Nanobody mutations against a Tistrella ArsR family regulator

The target was an ArsR family transcriptional regulator from Tistrella.

Target sequence: MTERDLTDRMDPAAGRRLAILRILIDQDGAANESVIGTNLWALQYRGLASAPDTVRADLDHLRDAGLVRTDWYRGMVMGAEITPRGRLYLRRQVPAVPGVAYPLIGD

Starting nanobody, numbered sequentially along the chain: QVQLVESGGGLVQPGGSLRLSCAASRSLSDFWRVGWYRQAPGKERESVASHYIDGDIYYADSVKGRFTISRDNAKNTVYLQMNSLKPEDTAVYYCTTIDGETFRTSWGQGTQVTVSS

Predicted structure:
């Protein structure tokens, strides 16, 4: 196991970003940052891990990876929709991407 | 709340064409995304075509070059022109929207498209 592999496994943001994709599925494909943050909090991502700045940075990461599409309402509230590639990611049908945990079989 | 009413489905022979319509109860400018999904028996619902508020358009690879999404803002209506239809296109087709403010998804009741000899 390489140092890079160990670093990826210990990255709590990677797990959180996978959880965001699952939250979007539960929300019928799309949600704003407030709904995402509330759901992350319920999944035990507490404190800053579910704060708006963290959610926004996570959504930027997922957008840059092609797993979500994002936009802003009036420049104040961020929203996201899972992409077809993001749905395939949750089924392990596209390659793993850096900074986003890869779903385990049976997850 | 938005109401979406699909029409234009039916039975058609392979190679034929259909045009689906979706009348929305609100201005199309209220939606960040309008689009069409479909679901065949025993399969997951899949995105077919989407039209975003900024003008971007998405098509699934399986329909690219055969299907065209369009909109008539004056009529609050979204269209899906389906050409060169194949038996694999047989599904219930759903109109879908994402609200520009809340990012909440809404669905129509669906219209059946059957491509068979």
């Amino acid at each position: 196991m390489t140092e890079r592999d160990l670093t990826d496994r210990m990255d709590p943001a990677a797990g959180r970003r996978l959880a965001i994709l699952r939250i979007l599925i539960d929300q019928d494909g799309a949600a704003n940052e407030s709904v995402i943050g509330t759901n992350l909090w319920a999944l035990q991502y507490r404190g800053l891990a579910s704060a708006p700045d963290t959610v926004r940075a996570d959504l930027d990461h997922l957008r840059d990876a092609g797993l979500v599409r994002t936009d802003w309402y009036r420049g104040m509230v961020m929203g996201a929709e899972i992409t077809p590639r993001g749905r395939l990611y949750l089924r392990r049908q596209v390659p793993a991407v850096p900074g986003v945990a890869y779903p385990l079989i049976g997850d | 709340q938005v109401q979406l009413v699909e029409s234009g489905g039916g039975l058609v022979q392979p190679g034929g064409s259909l045009r689906l319509s979706c009348a929305a109860s609100r201005s199309l400018s209220d939606f960040w995304r309008v689009g069409w999904y479909r679901q065949a028996p025993g399969k997951e619902r899949e995105s077919v075509a989407s039209h975003y508020i900024d003008g971007d358009i998405y098509y699934a690879d399986s329909v690219k070059g055969r299907f065209t999404i369009s909109r008539d803002n004056a009529k609050n209506t979204v269209y899906l022109q389906m050409n060169s239809l194949k038996p694999e296109d047989t599904a219930v087709y759903y109109c879908t929207t994402i609200d520009g403010e809340t990012f909440r998804t809404s669905w129509g009741q669906g219209t059946q498209v059957t491509v068979s000899s």

All structures and binding outcomes here came from computation, and none was measured.

Trial 1. Y52H replaced a CDR2 tyrosine that lay against target R69. Owing to this mutation, the predicted complex weakened, and the starting design remained the parent. The binder shifted, bringing H52 against target D71 and its CDR1 against target Y73 and R74, while binder W32 and D56 lost hold of target R69. The smaller, more polar ring probably made a poorer surface for that arginine.

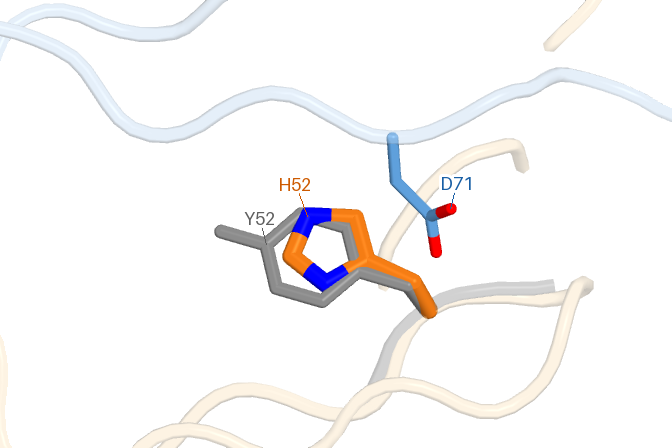
Y52H near target D71, with the old binder laid onto the new pose, the old side chain in gray, the new one in orange and the target in blue. In every panel, a dashed line is a polar contact in that particular model; the text counts only contacts that most of the models share.

Trial 2. R33N/E101L changed a CDR1 arginine that formed a salt bridge with target E81 and a CDR3 glutamate that rested on target Y73. With both in place, the binder was predicted to fall far short of the parent, and the pair was dropped. No reliable binding pose emerged. Losing the charge opposite E81 was a plausible cause, but the effects of the two mutations could not be separated.

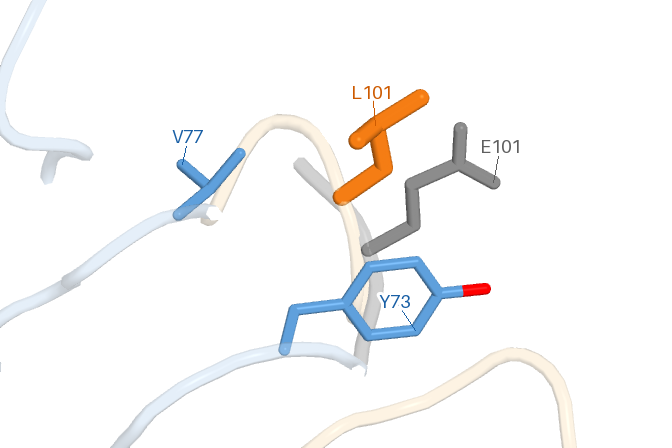
E101L with target Y73 and V77.

Trial 3. E101N changed only the glutamate that rested on target Y73. The prediction marked it as detrimental to binding, and it was not kept. N101 merely grazed target R74, and binder F103 lost contact with target D71, although binder R33 settled against target E81. Asparagine may have been too short to lie along the tyrosine ring as glutamate had.

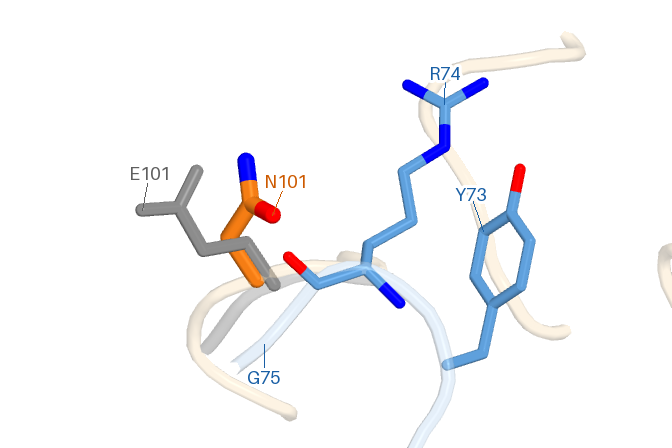
E101N with target Y73, R74 and G75.

Trial 4. F103R replaced the CDR3 phenylalanine that sat against A31, D71, G79 and A80 on the target's strands. The computed verdict was strongly destabilizing, so the parent stood. The variant could not be placed on the target with confidence. Alanine and glycine leave a shallow surface that suits a flat, nonpolar ring, and a flexible, charged arginine probably fitted it badly, even with D71 nearby.

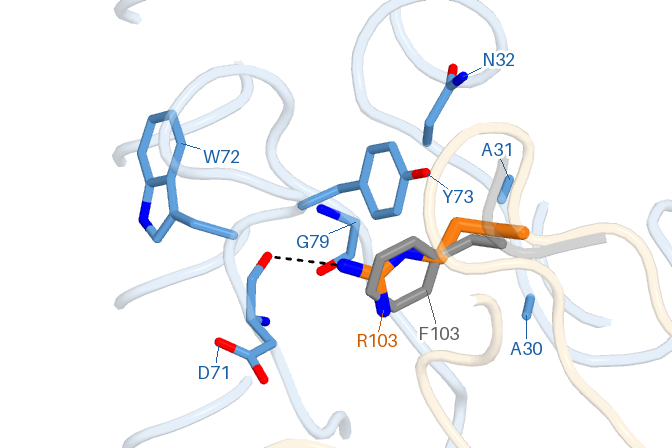
F103R with target A30, A31, N32, D71, W72, Y73 and G79.

Trial 5. W32F/Y52H altered two binder residues that touched target R69. W32, in CDR1, also contacted target D71 and E81 and hydrogen-bonded to D71. Owing to the pair, the modelled complex weakened greatly, and the variant was discarded. It had no dependable pose. The loss exceeded that from Y52H alone, suggesting that shrinking W32 added to the damage when position 52 was histidine.

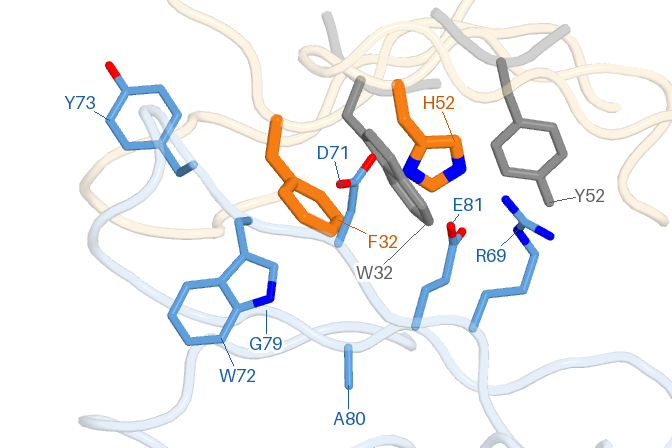
W32F/Y52H with target R69, D71, W72, Y73, G79, A80 and E81.

Trial 6. I98V shortened a CDR3 isoleucine that contacted target A30 and E81. With valine in place, the binder far outperformed the parent in predicted binding and became the new parent. V98 kept the contact with A30 but no longer reached E81. Binder R33 now lay against E81, binder E44 lay against target R91, and binder F103 gained a backbone-to-backbone hydrogen bond with target A31. Trimming the side chain probably relieved crowding beside E81 and let CDR3 sit closer to the target's strand.

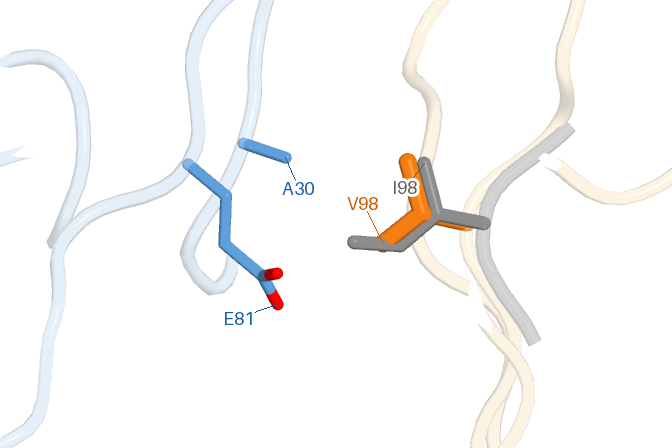
I98V with target A30 and E81.

Trial 7. W32F/D99E changed the CDR1 tryptophan that touched target R69, D71 and E81, along with a CDR3 aspartate that had no consistent target contact. The pair was predicted to be highly beneficial for binding and was carried forward with I98V. F32 still lay against R69 and D71, without the hydrogen bond or the E81 contact, and E99 found no steady partner. Binder E44 lost its close packing against target R91 but kept the salt bridge, and a salt bridge from binder D54 to target R69 disappeared. These contacts did not explain the gain, and neither mutation could be credited alone.

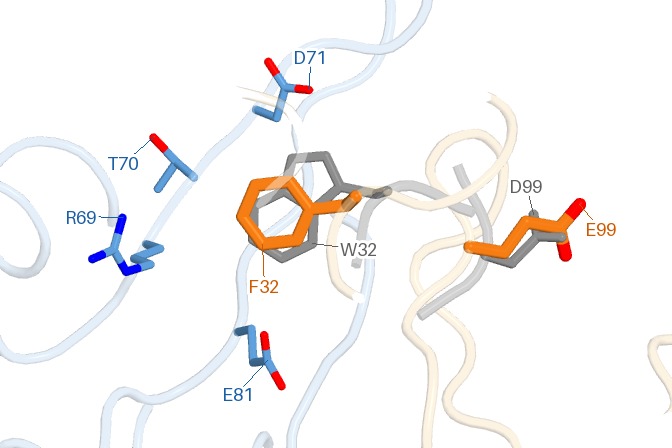
W32F/D99E with target R69, T70, D71 and E81.

Trial 8. G100R put a long, positive side chain on a CDR3 glycine that only brushed target Y73. The computed verdict was about neutral for binding, and the parent was retained. R100 made no more than glancing contact with target D71 and Y73. The position seemed to lie at the rim of the interface, with room for a side chain but little for it to grip.

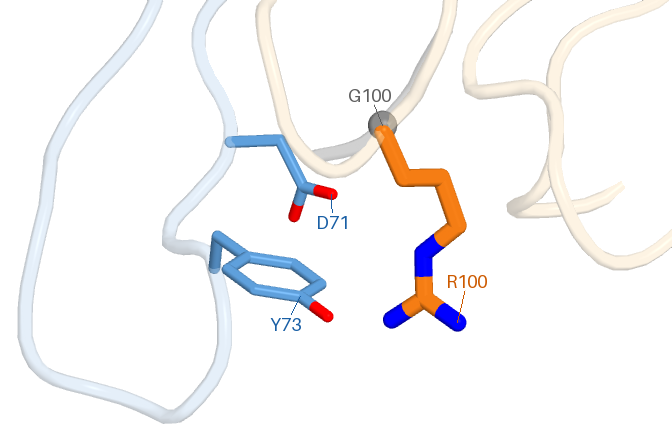
G100R with target D71 and Y73.

Trial 9. R33K/Y52Q replaced the arginine that lay against target E81 in a salt bridge and the tyrosine that supported target R69. Owing to these mutations, the predicted complex weakened sharply, and neither was kept. No trustworthy pose was found. Lysine preserved the charge but lacked arginine's flat, forked end, while glutamine gave up the aromatic ring. Either change, or both, could have been responsible.

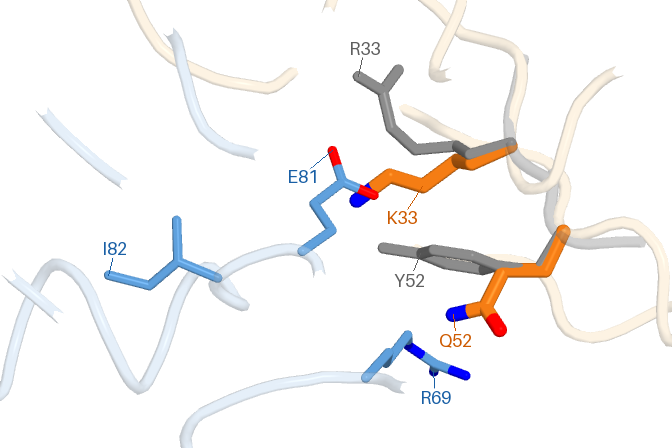
R33K/Y52Q laid onto the parent's pose, with target R69, E81 and I82.

Trial 10. G100D placed a negative charge at the CDR3 glycine that skimmed target Y73. With aspartate in place, the binder roughly matched the parent in predicted binding, and glycine stayed. D100 sat near the like charge of target D71 at no evident cost. Since opposite charges gave similar results, this position probably contributed little through its side chain.

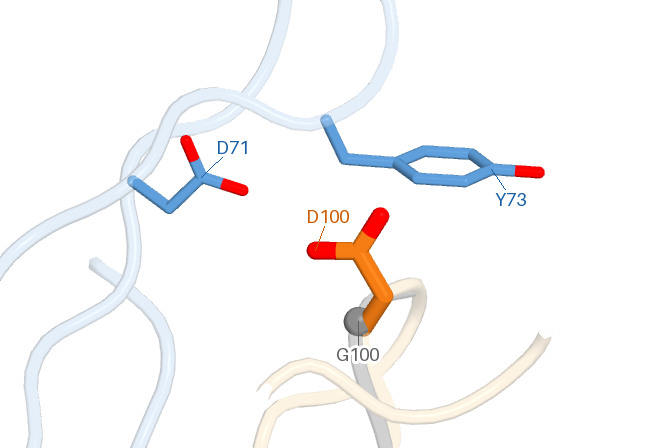
G100D with target D71 and Y73.

Trial 11. R33Q/I53F changed the arginine paired with target E81 and a CDR2 isoleucine that scarcely reached target D71. The pair was predicted to be severely detrimental to binding and was rejected. The pose was too uncertain to assign contacts. Every variant lacking R33 had fared much worse, which pointed to a need for arginine opposite E81. Each had carried a second mutation, however, and here the bulkier F53 may also have interfered.

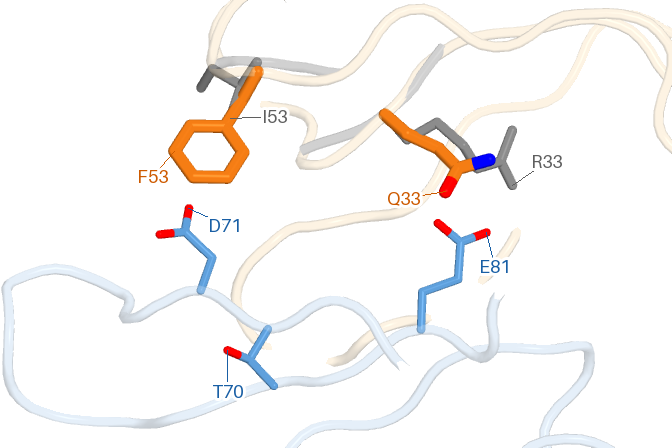
R33Q/I53F laid onto the parent's pose, with target T70, D71 and E81.

Trial 12. D56N/T102N neutralized a CDR2 aspartate that formed a salt bridge with target R69 and replaced a CDR3 threonine in faint contact with target N32. The modelled verdict was essentially neutral, leaving the parent unchanged. N56 only grazed R69, N102 stayed marginal to N32, and binder F103 lost its own contact with N32. Binder D54 formed a salt bridge with R69, which may have made up for the one removed.

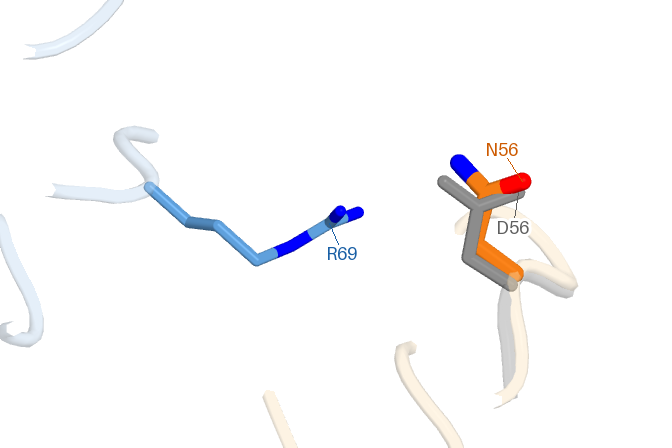
D56N with target R69.

Trial 13. F103E replaced the CDR3 ring that, in this parent, covered target A31, N32, D71, G79 and A80. Owing to the mutation, the computed complex became far weaker, and phenylalanine was retained. The variant had no well-defined pose. Glutamate would have brought a negative charge onto a largely nonpolar patch beside D71. Because arginine had also done badly here, losing the hydrophobic ring probably mattered more than the sign of the charge.

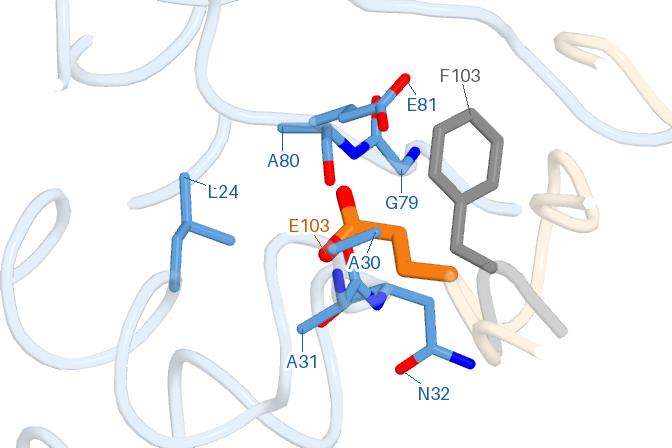
F103E laid onto the parent's pose, with target L24, A30, A31, N32, G79, A80 and E81.

Trial 14. Y52V exchanged the tyrosine against target R69 for a small, branched, nonpolar residue. With valine in place, the binder was predicted to underperform the parent by a wide margin and was set aside. The pose moved, so that V52 met target D71 and binder F32 left R69 for target W72, Y73 and G79. Binder D56 lost its salt bridge with R69, and binder Y58 came away from target P84. As with histidine, the smaller side chain seemed unable to hold the binder in register on R69.

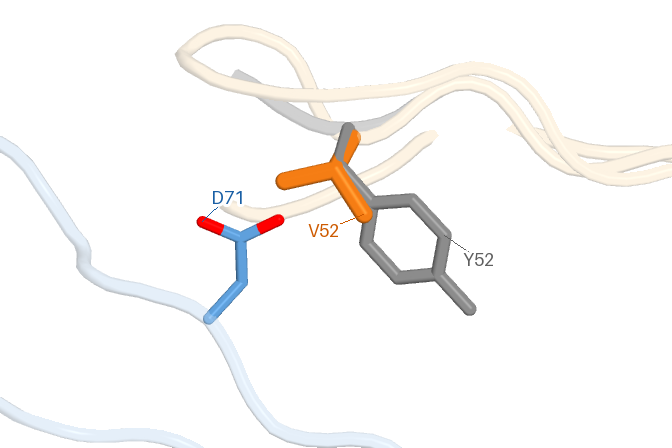
Y52V near target D71, with the old binder laid onto the new pose.

Trial 15. Y52F removed only the hydroxyl from the tyrosine that lay against target R69. It was predicted to be about neutral for binding and was not adopted. F52 kept the contact with R69. Taken with the histidine and valine variants, this suggested that the six-membered aromatic ring was the useful part, perhaps through a cation–π interaction with the arginine.

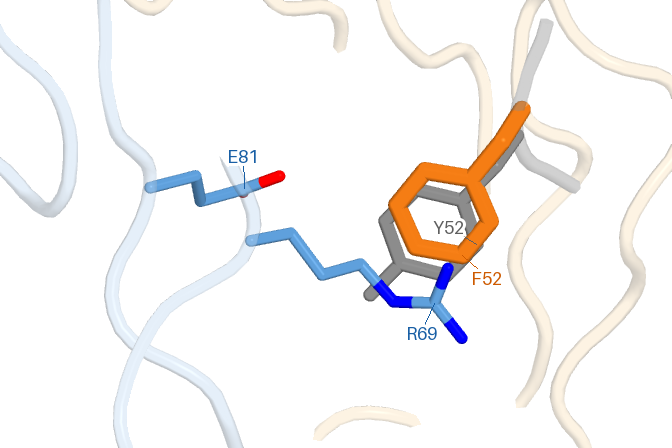
Y52F with target R69 and E81.

Trial 16. T105K replaced a CDR3 threonine that rested on target D28 and hydrogen-bonded to its backbone. The predicted verdict was destabilizing for binding, and threonine stayed. K105 still touched D28, but it lost the hydrogen bond and came close to the positive charge of target R87. The missing bond and the repulsion probably outweighed any attraction to the aspartate.

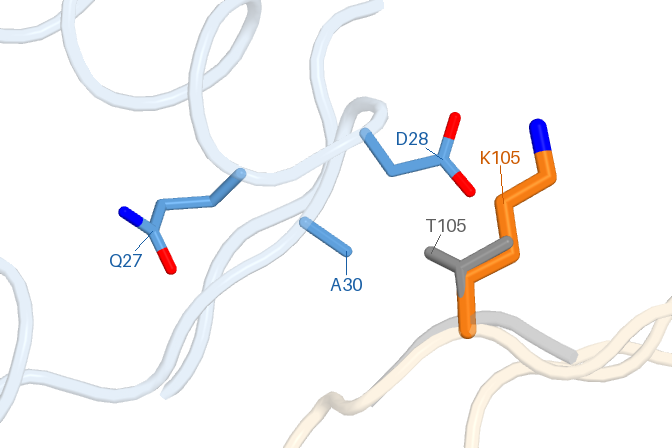
T105K with target Q27, D28 and A30.

The best design overall was W32F/I98V/D99E, reached in trial 7, and its predicted binding was far better than that of the starting nanobody.

Final sequence: QVQLVESGGGLVQPGGSLRLSCAASRSLSDFFRVGWYRQAPGKERESVASHYIDGDIYYADSVKGRFTISRDNAKNTVYLQMNSLKPEDTAVYYCTTVEGETFRTSWGQGTQVTVSS

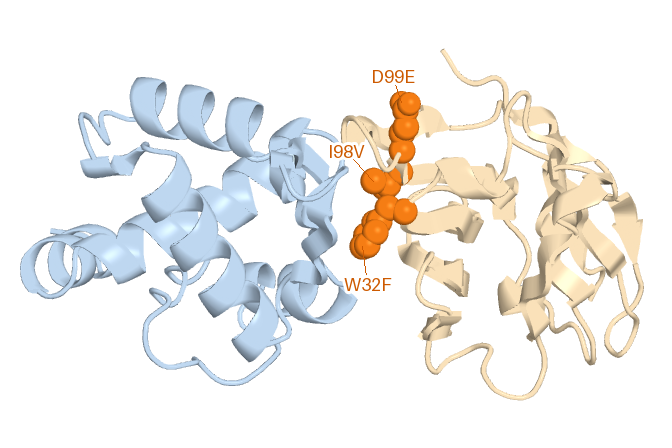
The whole final complex, with the target in pale blue, the binder in pale orange and the side chains that differ from the start as orange spheres.

Against this target, the predictions favored aromatic rings on the strands, supported by complementary charges. Binder F103 covered the patch formed by target A31, N32, D71, G79 and A80. Tyrosine or phenylalanine at binder position 52 supported target R69, alongside binder F32 and an acidic partner, D56 or apparently D54. Arginine at binder position 33 appeared to be the preferred partner for target E81, although it was never changed alone. At position 98, valine suited the space beside target A30 much better than isoleucine.

Around that core, the predictions favored binder E101 against target Y73 and binder T105 hydrogen-bonded to the backbone of target D28. Binder Y58 on target P84, and the framework residues E44 on target R91 and W107 on target D28, completed the modelled interface but were not varied. Binder position 100 tolerated either charge without benefit. The predictions argued against a charged residue at binder position 103, histidine or valine at 52, replacement of R33, asparagine at 101, and lysine at 105 near target R87.